# Tuning an antibody against a cupin domain

The target was a cupin domain-containing protein from Microbacteriaceae, and the binder was an antibody Fv. Residues are numbered sequentially along each chain, not by an antibody numbering scheme.

Target sequence: MSHGDVQLESENFRVTQWVLQPEEEIPLHLHEHHYVVVPLVNGTLKVVPTEGDSFELALTKGVAYERSAGAHHVVGNAGSEELRFLEVENLHTGLTG

Starting design: VH: EVQLLESGGGLVQPGGSLRLSCAASGFTFSDYGMSWVRQAPGKGLEWVSAISWGGRRTYYADSVKGRFTISRDNSKNTLYLQMNSLRAEDTAVYYCAKGETYWDYWGQGTLVTVSS VL: DIQMTQSPSSLSASVGDRVTITCRASQSIFDYLNWYQQKPGKAPKLLIYAASALRSGVPSRFSGSGSGTDFTLTISSLQPEDFATYYCQQVIIRPPWTFGQGTKVEIK

This is the structural model for those sequences.
């Protein structure tokens, strides 16, 4: 497993830990499910969507936030220190097929 | 309109050096990582090097580590590849590509020939 | 390093044929796989990212499938402009980001 470490995959949820060094990126990807991001450290996430401008999100340790399925983006660590967070996917939600 | 224009290729003897440039326009250059990809005559694609959007992180294929240096100048919207200790097997068309891993735009390429 | 093996290395087909190209990774790359088309004398063009997502403007006759180690690019009805060489590329988070050796598609 590269930088994405699946810690749990059940019938209902998939939990992946991401660890990004400064300016390191998660490649362009599609989120098929709604998910919660749980920051494990303070930091700054850069988001580069396929359409529209890039933007930054301040991540506060332990302060979770939700993201909807359907995002196509590259995300990166815009801070100067290691960024670490969990993505908790609800496998019963999102882009239906 | 995204444009990437490579320059600096040419004929060089083994052990020599060249510096490639890639002039970028039509997008916010400093928001994107950049890559060099090469293709030897009649051969497939080989990733050579990548650099993060701010230049803090650089990556190299094992075949070029220690000999090539990728860099960028975000104030000039320009990507560079300094190639030292060139070998015959470095002969290729060198492409500049937008992104580290998602290369939706490529330049036209510049030919580097390493020959006695 | 992750090795990417494409099959076949080349093929000949007629206009209208269904063409299937496979790509195998030496270890799991999940769905971090791109497909490129390259025509003679031109730079490559991105067709598909994330194994199955079509880049905007790519004709719907192109499709990608697979995850883990086995991936497929399919052209449902080959057209004259599809004569080209096709490359897969793994793009898992850490380099090196390696390509398959390519598949040349020739139109009869």
């Amino acid at each position: 497993m590269s930088h994405g470490d699946v810690q749990l995959e059940s019938e209902n949820f998939r939990v992946t830990q991401w660890v990004l060094q400064p300016e390191e990126e998660i490649p362009l990807h599609l989120h098929e499910h709604h998910y919660v991001v749980v920051p494990l450290v303070n930091g700054t996430l850069k988001v580069v969507p396929t359409e529209g401008d890039s933007f930054e999100l301040a991540l506060t340790k332990g302060v979770a936030y939700e993201r909807s399925a359907g995002a196509h983006h590259v995300v990166g660590n815009a801070g100067s220190e290691e960024l670490r967070f969990l993505e908790v996917e609800n496998l019963h939600t999102g882009l239906t097929g | 309109e995204v444009q990437l224009l490579e320059s600096g290729g040419g004929l060089v003897q083994p052990g020599g050096s060249l510096r490639l440039s890639c002039a970028a326009s039509g997008f916010t250059f400093s928001d994107y990582g950049m890559s060099w990809v090469r293709q030897a005559p009649g051969k497939g694609l080989e990733w050579v090097s990548a650099i993060s959007w701010g230049g803090r992180r650089t990556y190299y294929a094992d075949s070029v580590k220690g000999r090539f240096t990728i860099s960028r100048d975000n104030s000039k919207n320009t990507l560079y590849l300094q190639m030292n200790s060139l070998r015959a097997e470095d002969t290729a068309v060198y492409y500049c590509a937008k992104g580290e891993t998602y290369w939706d735009y490529w330049g036209q390429g510049t030919l580097v020939t390493v020959s006695s | 390093d992750i090795q990417m093996t494409q099959s076949p290395s080349s093929l000949s087909a007629s206009v209208g044929d269904r063409v299937t190209i496979t790509c195998r990774a030496s270890q799991s790359i999940f769905d971090y796989l791109n497909w490129y088309q390259q025509k003679p004398g031109k730079a490559p063009k991105l067709l598909i990212y994330a194994a199955s997502a079509l880049r905007s403007g790519v004709p719907s006759r192109f499709s990608g499938s697979g995850s883990g180690t086995d991936f497929t690019l399919t052209i449902s009805s080959l057209q004259p402009e599809d004569f080209a060489t096709y490359y897969c590329q793994q793009v898992i988070i850490r380099p090196p980001w390696t390509f398959g050796q390519g598949t040349k598609v020739e139109i009869k």

In the starting design, CDR-H2 gathered around target E23, with VH W53 lying against target E23, E25, K46 and G76 to A78. CDR-H3 reached target P27 and L28, while CDR-L3 met the target's N-terminus. Every structure here, and every gain, loss or tie, was a computational estimate rather than a measurement.

1. The first variant changed F to S at position 30 of VL, where the ring had rested on target M1. Predicted affinity rose above that of the starting design. S30 made no steady contact, and VL I93 lost touch with target W18, so the contacts did not explain the gain. This became the parent sequence, the base for further changes.

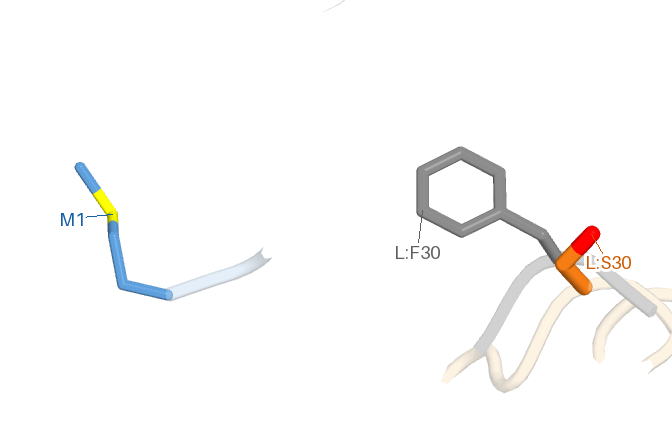
VL F to S at position 30 beside target M1, with the old side chain in gray, the new one in orange and the target in blue. Each close-up shows one of several predicted models, with close polar atoms joined by dashes; the discussion ignores those that don't recur across predictions.

2. This variant combined G to K at position 54 and E to D at position 100 of VH with Y to G at position 49 of VL. G54 had hydrogen-bonded to target E23 through its backbone, E100 had sat near target E25, and Y49 had touched target L28, T50 and H72, hydrogen-bonding to the last. The variant was predicted to lose affinity and was dropped. K54 kept the backbone bond and D100 still faced a like charge, but G49 lost its grip on the target. The missing tyrosine was a plausible cause, though it was not tested alone.

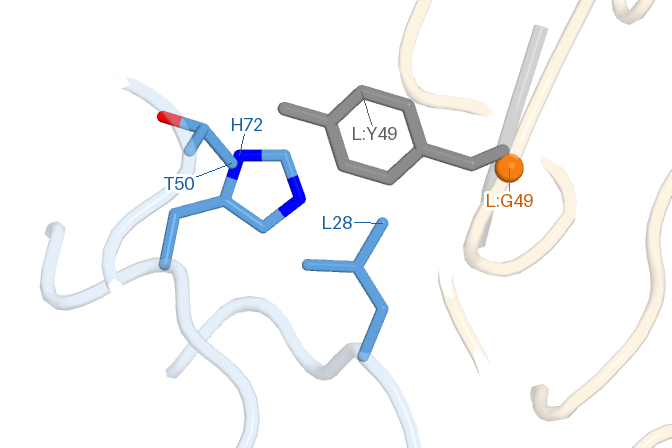
VL Y to G at position 49, with target L28, T50 and H72.

3. Next came R to K at position 56 of VH, with Y to W at position 32 and I to G at position 92 of VL. R56 had touched target P22 and E23, Y32 had lain on target P27 and H29, and I92 had grazed P27. The computed result was improved binding, and all three changes were kept. W32 spread across target S2, H3, W18, I26 and P27, K56 stayed on target E23, and VH D31 gained a salt bridge to target K46. The larger ring may have covered this partly hydrophobic patch better, with glycine making room.

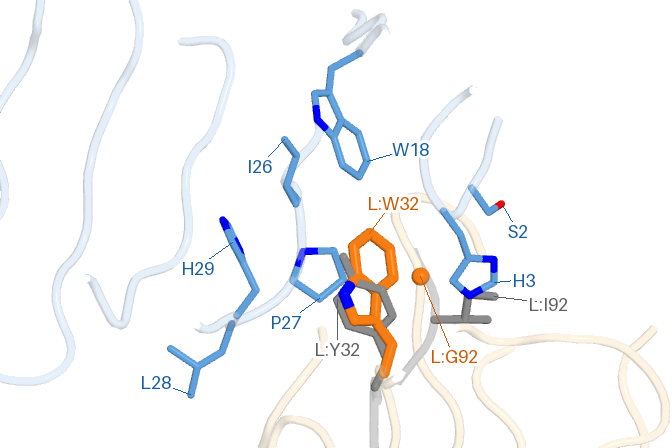
VL Y to W at position 32 and I to G at position 92, with target residues including H3, W18, I26 and P27.

4. VL S28, which only brushed target H3, was changed from S to G. The modelled hold on the target was essentially unchanged. Glycine brushed the same residue, suggesting that the hydroxyl added little. The parent sequence stayed.

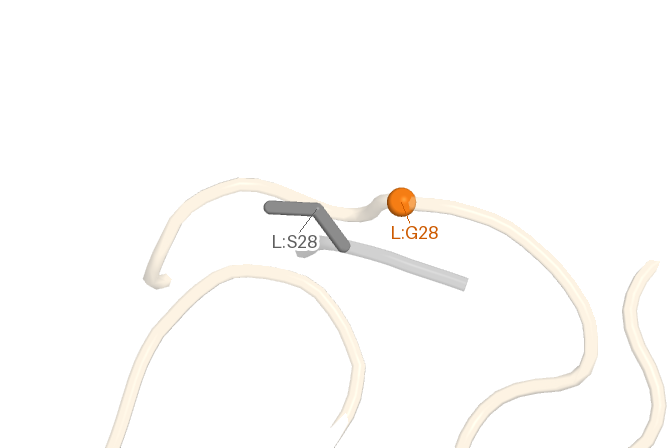
VL S to G at position 28, with no target residue near enough to draw.

5. The change here was R to Y at position 57 of VH. The arginine had lain along target Q21, E23 and E24 and hydrogen-bonded to the backbone of target P22. The target was predicted to be held far more weakly, and the change was rejected. Y57 touched only target E23, and the VH D31 salt bridge disappeared. A long, positive side chain probably suited this acidic stretch better than a neutral ring.

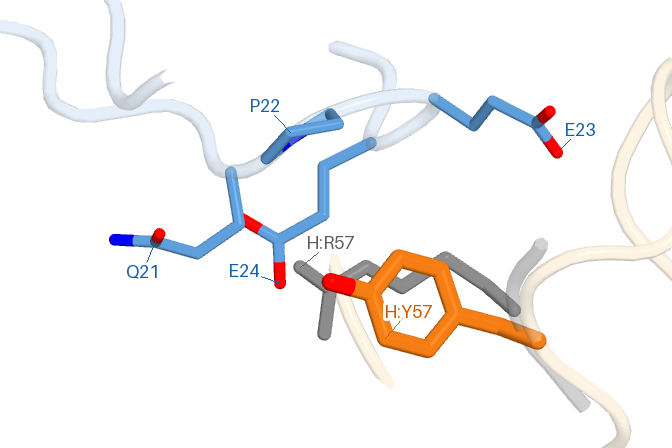
VH R to Y at position 57, with target Q21 to E24.

6. This variant changed E to Q at position 100 of VH, where the glutamate had pressed against target E25, acid against acid. Its predicted affinity climbed above that of the parent sequence, and Q100 was carried forward. Glutamine kept the contact, and VH T101 gained a hydrogen bond to target E25. Removing the charge while keeping the shape likely relieved repulsion.

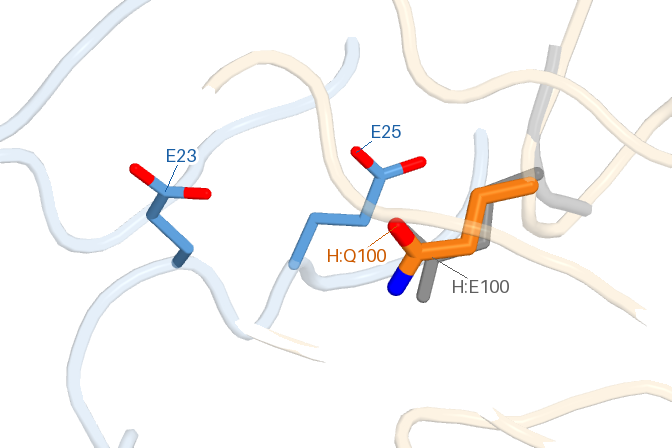
VH E to Q at position 100, with target E23 and E25.

7. R to Y at position 57 of VH was tried on the updated parent sequence, in which R57 still met target Q21 to E24. The variant was expected to lose a great deal of affinity and was discarded. The tyrosine now hardly reached target Q21, P22 or E23. The D31 salt bridge survived this time, pointing to the arginine's own interactions as the likely loss.

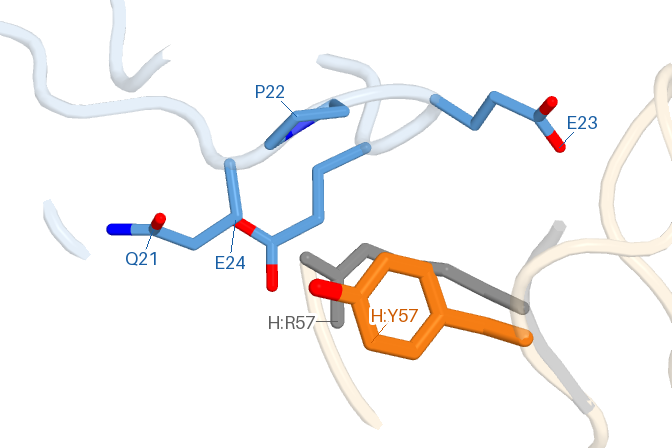
VH R to Y at position 57 in the Q100 background, with target Q21 to E24.

8. Three VL changes came together: I to V at position 29, W to Y at position 32 and G to T at position 92. I29 had touched target H3, W32 had covered target H3, I26, P27 and H29, and G92 had skimmed target S2, E25 and P27. The prediction was poorer binding, so none was kept. V29 lost its contact, Y32 retained only target H3 and P27, and T92 made only glancing contact. Thinner packing may have been responsible, although the VH D31 salt bridge also vanished.

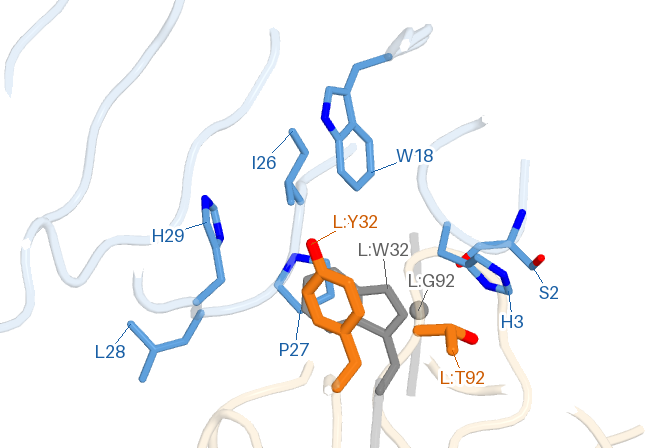
VL W to Y at position 32 and G to T at position 92, with target residues including H3, I26, P27 and H29.

9. VL A53, which had no steady target contact, was changed from A to S. The binder's predicted grip stayed about the same. Serine found no partner either, which probably explained the tie, and alanine was retained.

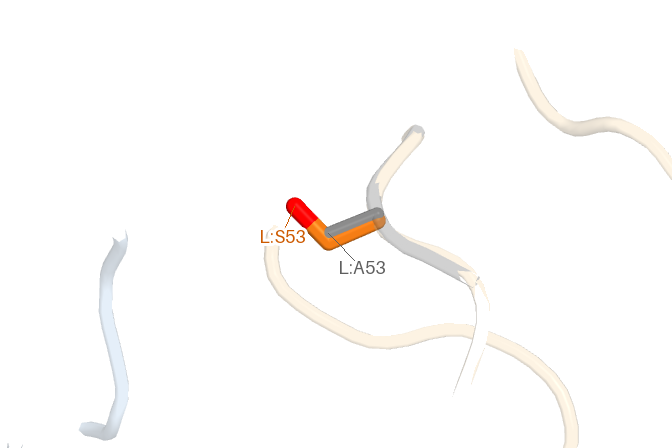
VL A to S at position 53, with no target residue near enough to draw.

10. This variant joined S to R at position 30 of VH with G to K at position 92 and R to S at position 94 of VL. S30 had grazed target K46, and G92 had lain lightly against target S2, E25 and P27. R94 had formed a salt bridge with target E24 and hydrogen bonds to target M1 and S2. In the model the target was held much more weakly, and the variant was set aside. S94 lost those bonds, K92 pressed on target H3, VL V91 left target P27, and R30 still only grazed K46. Crowding at position 92 was one possible cause, but no change could be singled out.

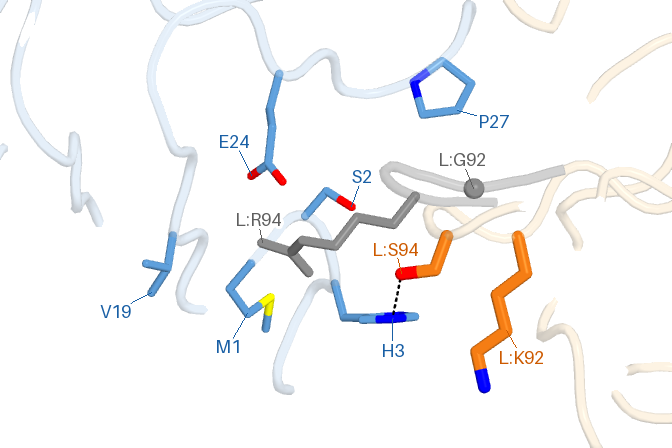
VL R to S at position 94 and G to K at position 92, with target residues including S2, H3, E24 and P27.

11. Serine went in at three sites: T to S at position 101 and Y to S at position 102 of VH, and D to S at position 31 of VL. T101 had hydrogen-bonded to target E25 and touched target P27, Y102 had rested on target L28 and V74, and VL D31 had no steady contact. Predicted affinity rose, and this became the parent sequence. The CDR-H3 serines scarcely met the target, and VL S31 made no steady contact. However, VL W32 gained a hydrogen bond to the backbone of target H3, VL Y49 reached target H29, and VH W53 reached target E25. A slimmer loop may have let its neighbours settle closer, and shedding an acid may also have helped.

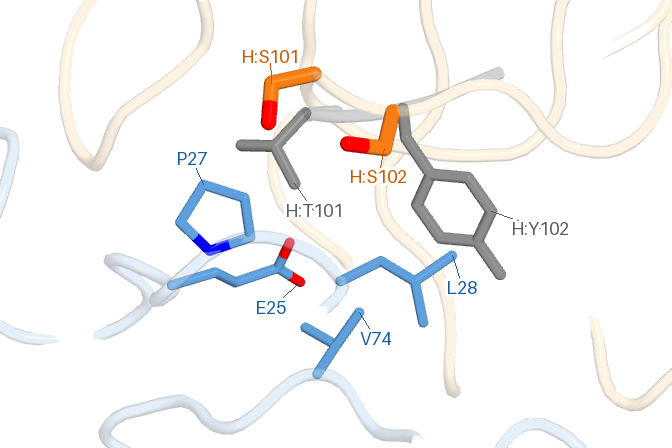
VH T to S at position 101 and Y to S at position 102, with target E25, P27, L28 and V74.

12. The next change was S to K at position 28 of VL, still at the fringe of target H3. The variant was predicted to keep about the same affinity and was not adopted. Lysine, like glycine, only brushed H3, as might be expected at the edge of an interface.

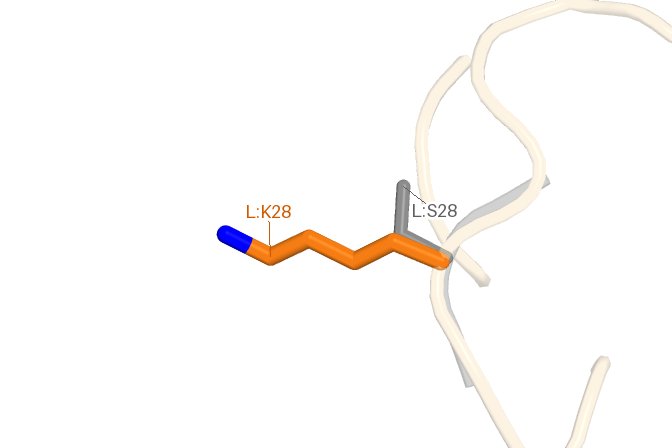
VL S to K at position 28, with no target residue near enough to draw.

13. This variant made S to E at position 30 and G to D at position 54 of VH, plus V to L at position 91 of VL. S30 had grazed target K46, G54 had hydrogen-bonded to target E23, and V91 had touched target P27 and bonded through its backbone to target H3. Computed binding was poorer, and the parent sequence stood. L91 kept valine's contacts and E30 stayed peripheral, but D54 put an acid beside target E23. The backbone bonds from VH positions 54 and 55 were lost, as was the VH D31 salt bridge. Repulsion at E23 was the likeliest explanation.

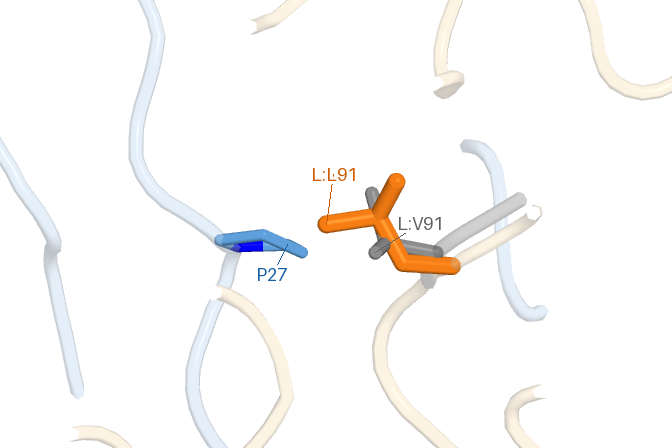
VL V to L at position 91, with target P27.

14. VL I93 was changed from I to V. It had hydrogen-bonded through its backbone to target S2 and nestled against target S2, W18, L20 and E24. The modelled hold was no tighter or looser to speak of, and isoleucine stayed. Valine preserved these contacts and added target I26, so either branched hydrophobic residue seemed to fit.

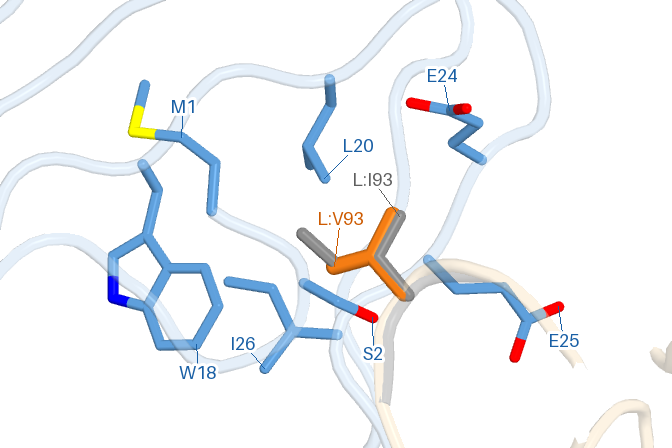
VL I to V at position 93, with target residues including S2, W18, L20, E24 and I26.

15. The change was Y to F at position 32 of VH, whose ring sat on target V48. The target was expected to be held about equally tightly, and tyrosine remained. Phenylalanine made the same contact, suggesting that the hydroxyl was dispensable.

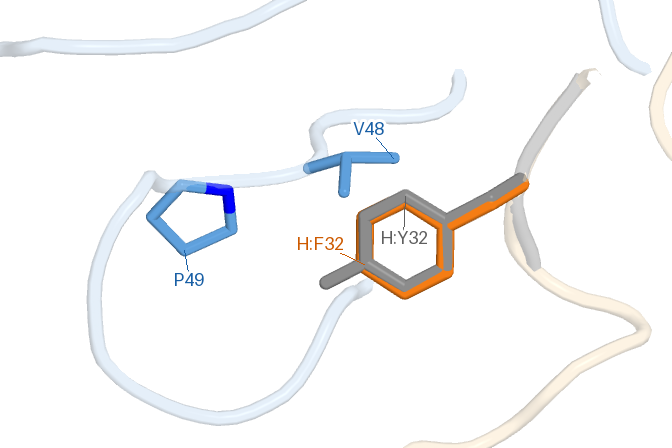
VH Y to F at position 32, with target V48 and P49.

16. R to S at position 94 of VL was then tried alone. R94 had a salt bridge to target E24 and a backbone hydrogen bond to target S2. Predicted affinity stayed roughly level, and arginine was retained. Serine gave up the salt bridge but kept the backbone bond. The bridge apparently added little, which cast suspicion on the other changes in variant 10, although that parent sequence differed.

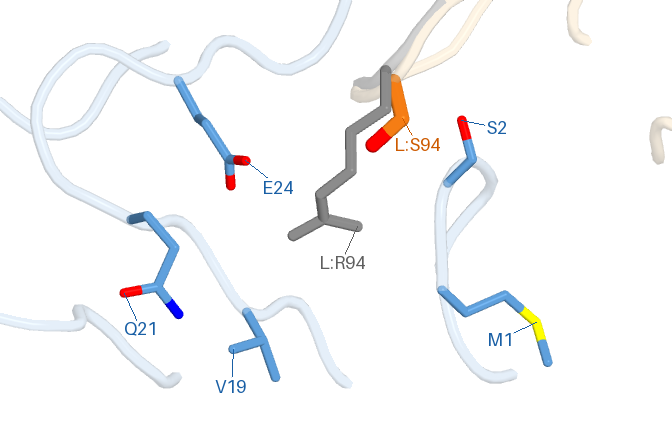
VL R to S at position 94, with target residues including S2 and E24.

17. VH S52, which touched and hydrogen-bonded to target E23, was changed from S to T. The variant was predicted to bind about as well as the parent sequence and did not replace it. Threonine kept both interactions, presumably because it offered the same hydroxyl.

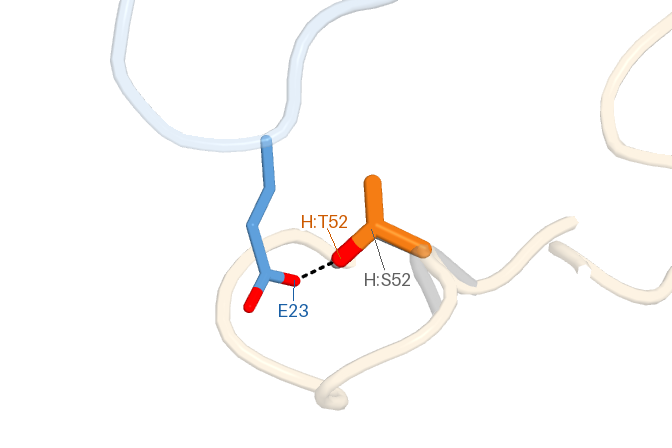
VH S to T at position 52, with target E23.

The best design was variant 11, with a confidently modelled interface and far better predicted binding than the start. It carried K56, Q100, S101 and S102 in VH, and S30, S31, W32 and G92 in VL.

Final design: VH: EVQLLESGGGLVQPGGSLRLSCAASGFTFSDYGMSWVRQAPGKGLEWVSAISWGGKRTYYADSVKGRFTISRDNSKNTLYLQMNSLRAEDTAVYYCAKGQSSWDYWGQGTLVTVSS VL: DIQMTQSPSSLSASVGDRVTITCRASQSISSWLNWYQQKPGKAPKLLIYAASALRSGVPSRFSGSGSGTDFTLTISSLQPEDFATYYCQQVGIRPPWTFGQGTKVEIK

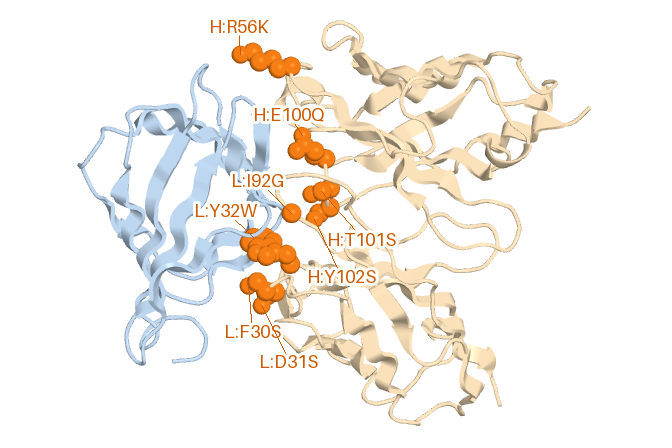
The final complex, with the target in pale blue, the binder in pale orange and side chains that differ from the start as orange spheres.

Along the target's acidic E23 to E25 stretch, the predictions favored arginine over tyrosine at VH 57 and neutral glutamine over glutamate at VH 100. The best design also held target E23 with a small hydroxyl at VH 52 and the backbone of G54, G55 and K56. VH W53 and D31, never varied, tied this region to target K46, and either tyrosine or phenylalanine at VH 32 served against target V48.

Across the target's N-terminus and its W18 to H29 surface, the predictions favored a small VL 30 and a branched hydrophobic VL 93, whose backbone paired with target S2. With less certainty, since they were changed in groups, they favored tryptophan at VL 32, glycine at VL 92, tyrosine at VL 49 against target L28 and H72, and small residues at VH 101 and 102. VL 28, 53 and 94 tolerated the single changes tried. The things to avoid, by these predictions, were acids facing target E23 or E25, the loss of VH R57 and, more tentatively, bulk at VL 92.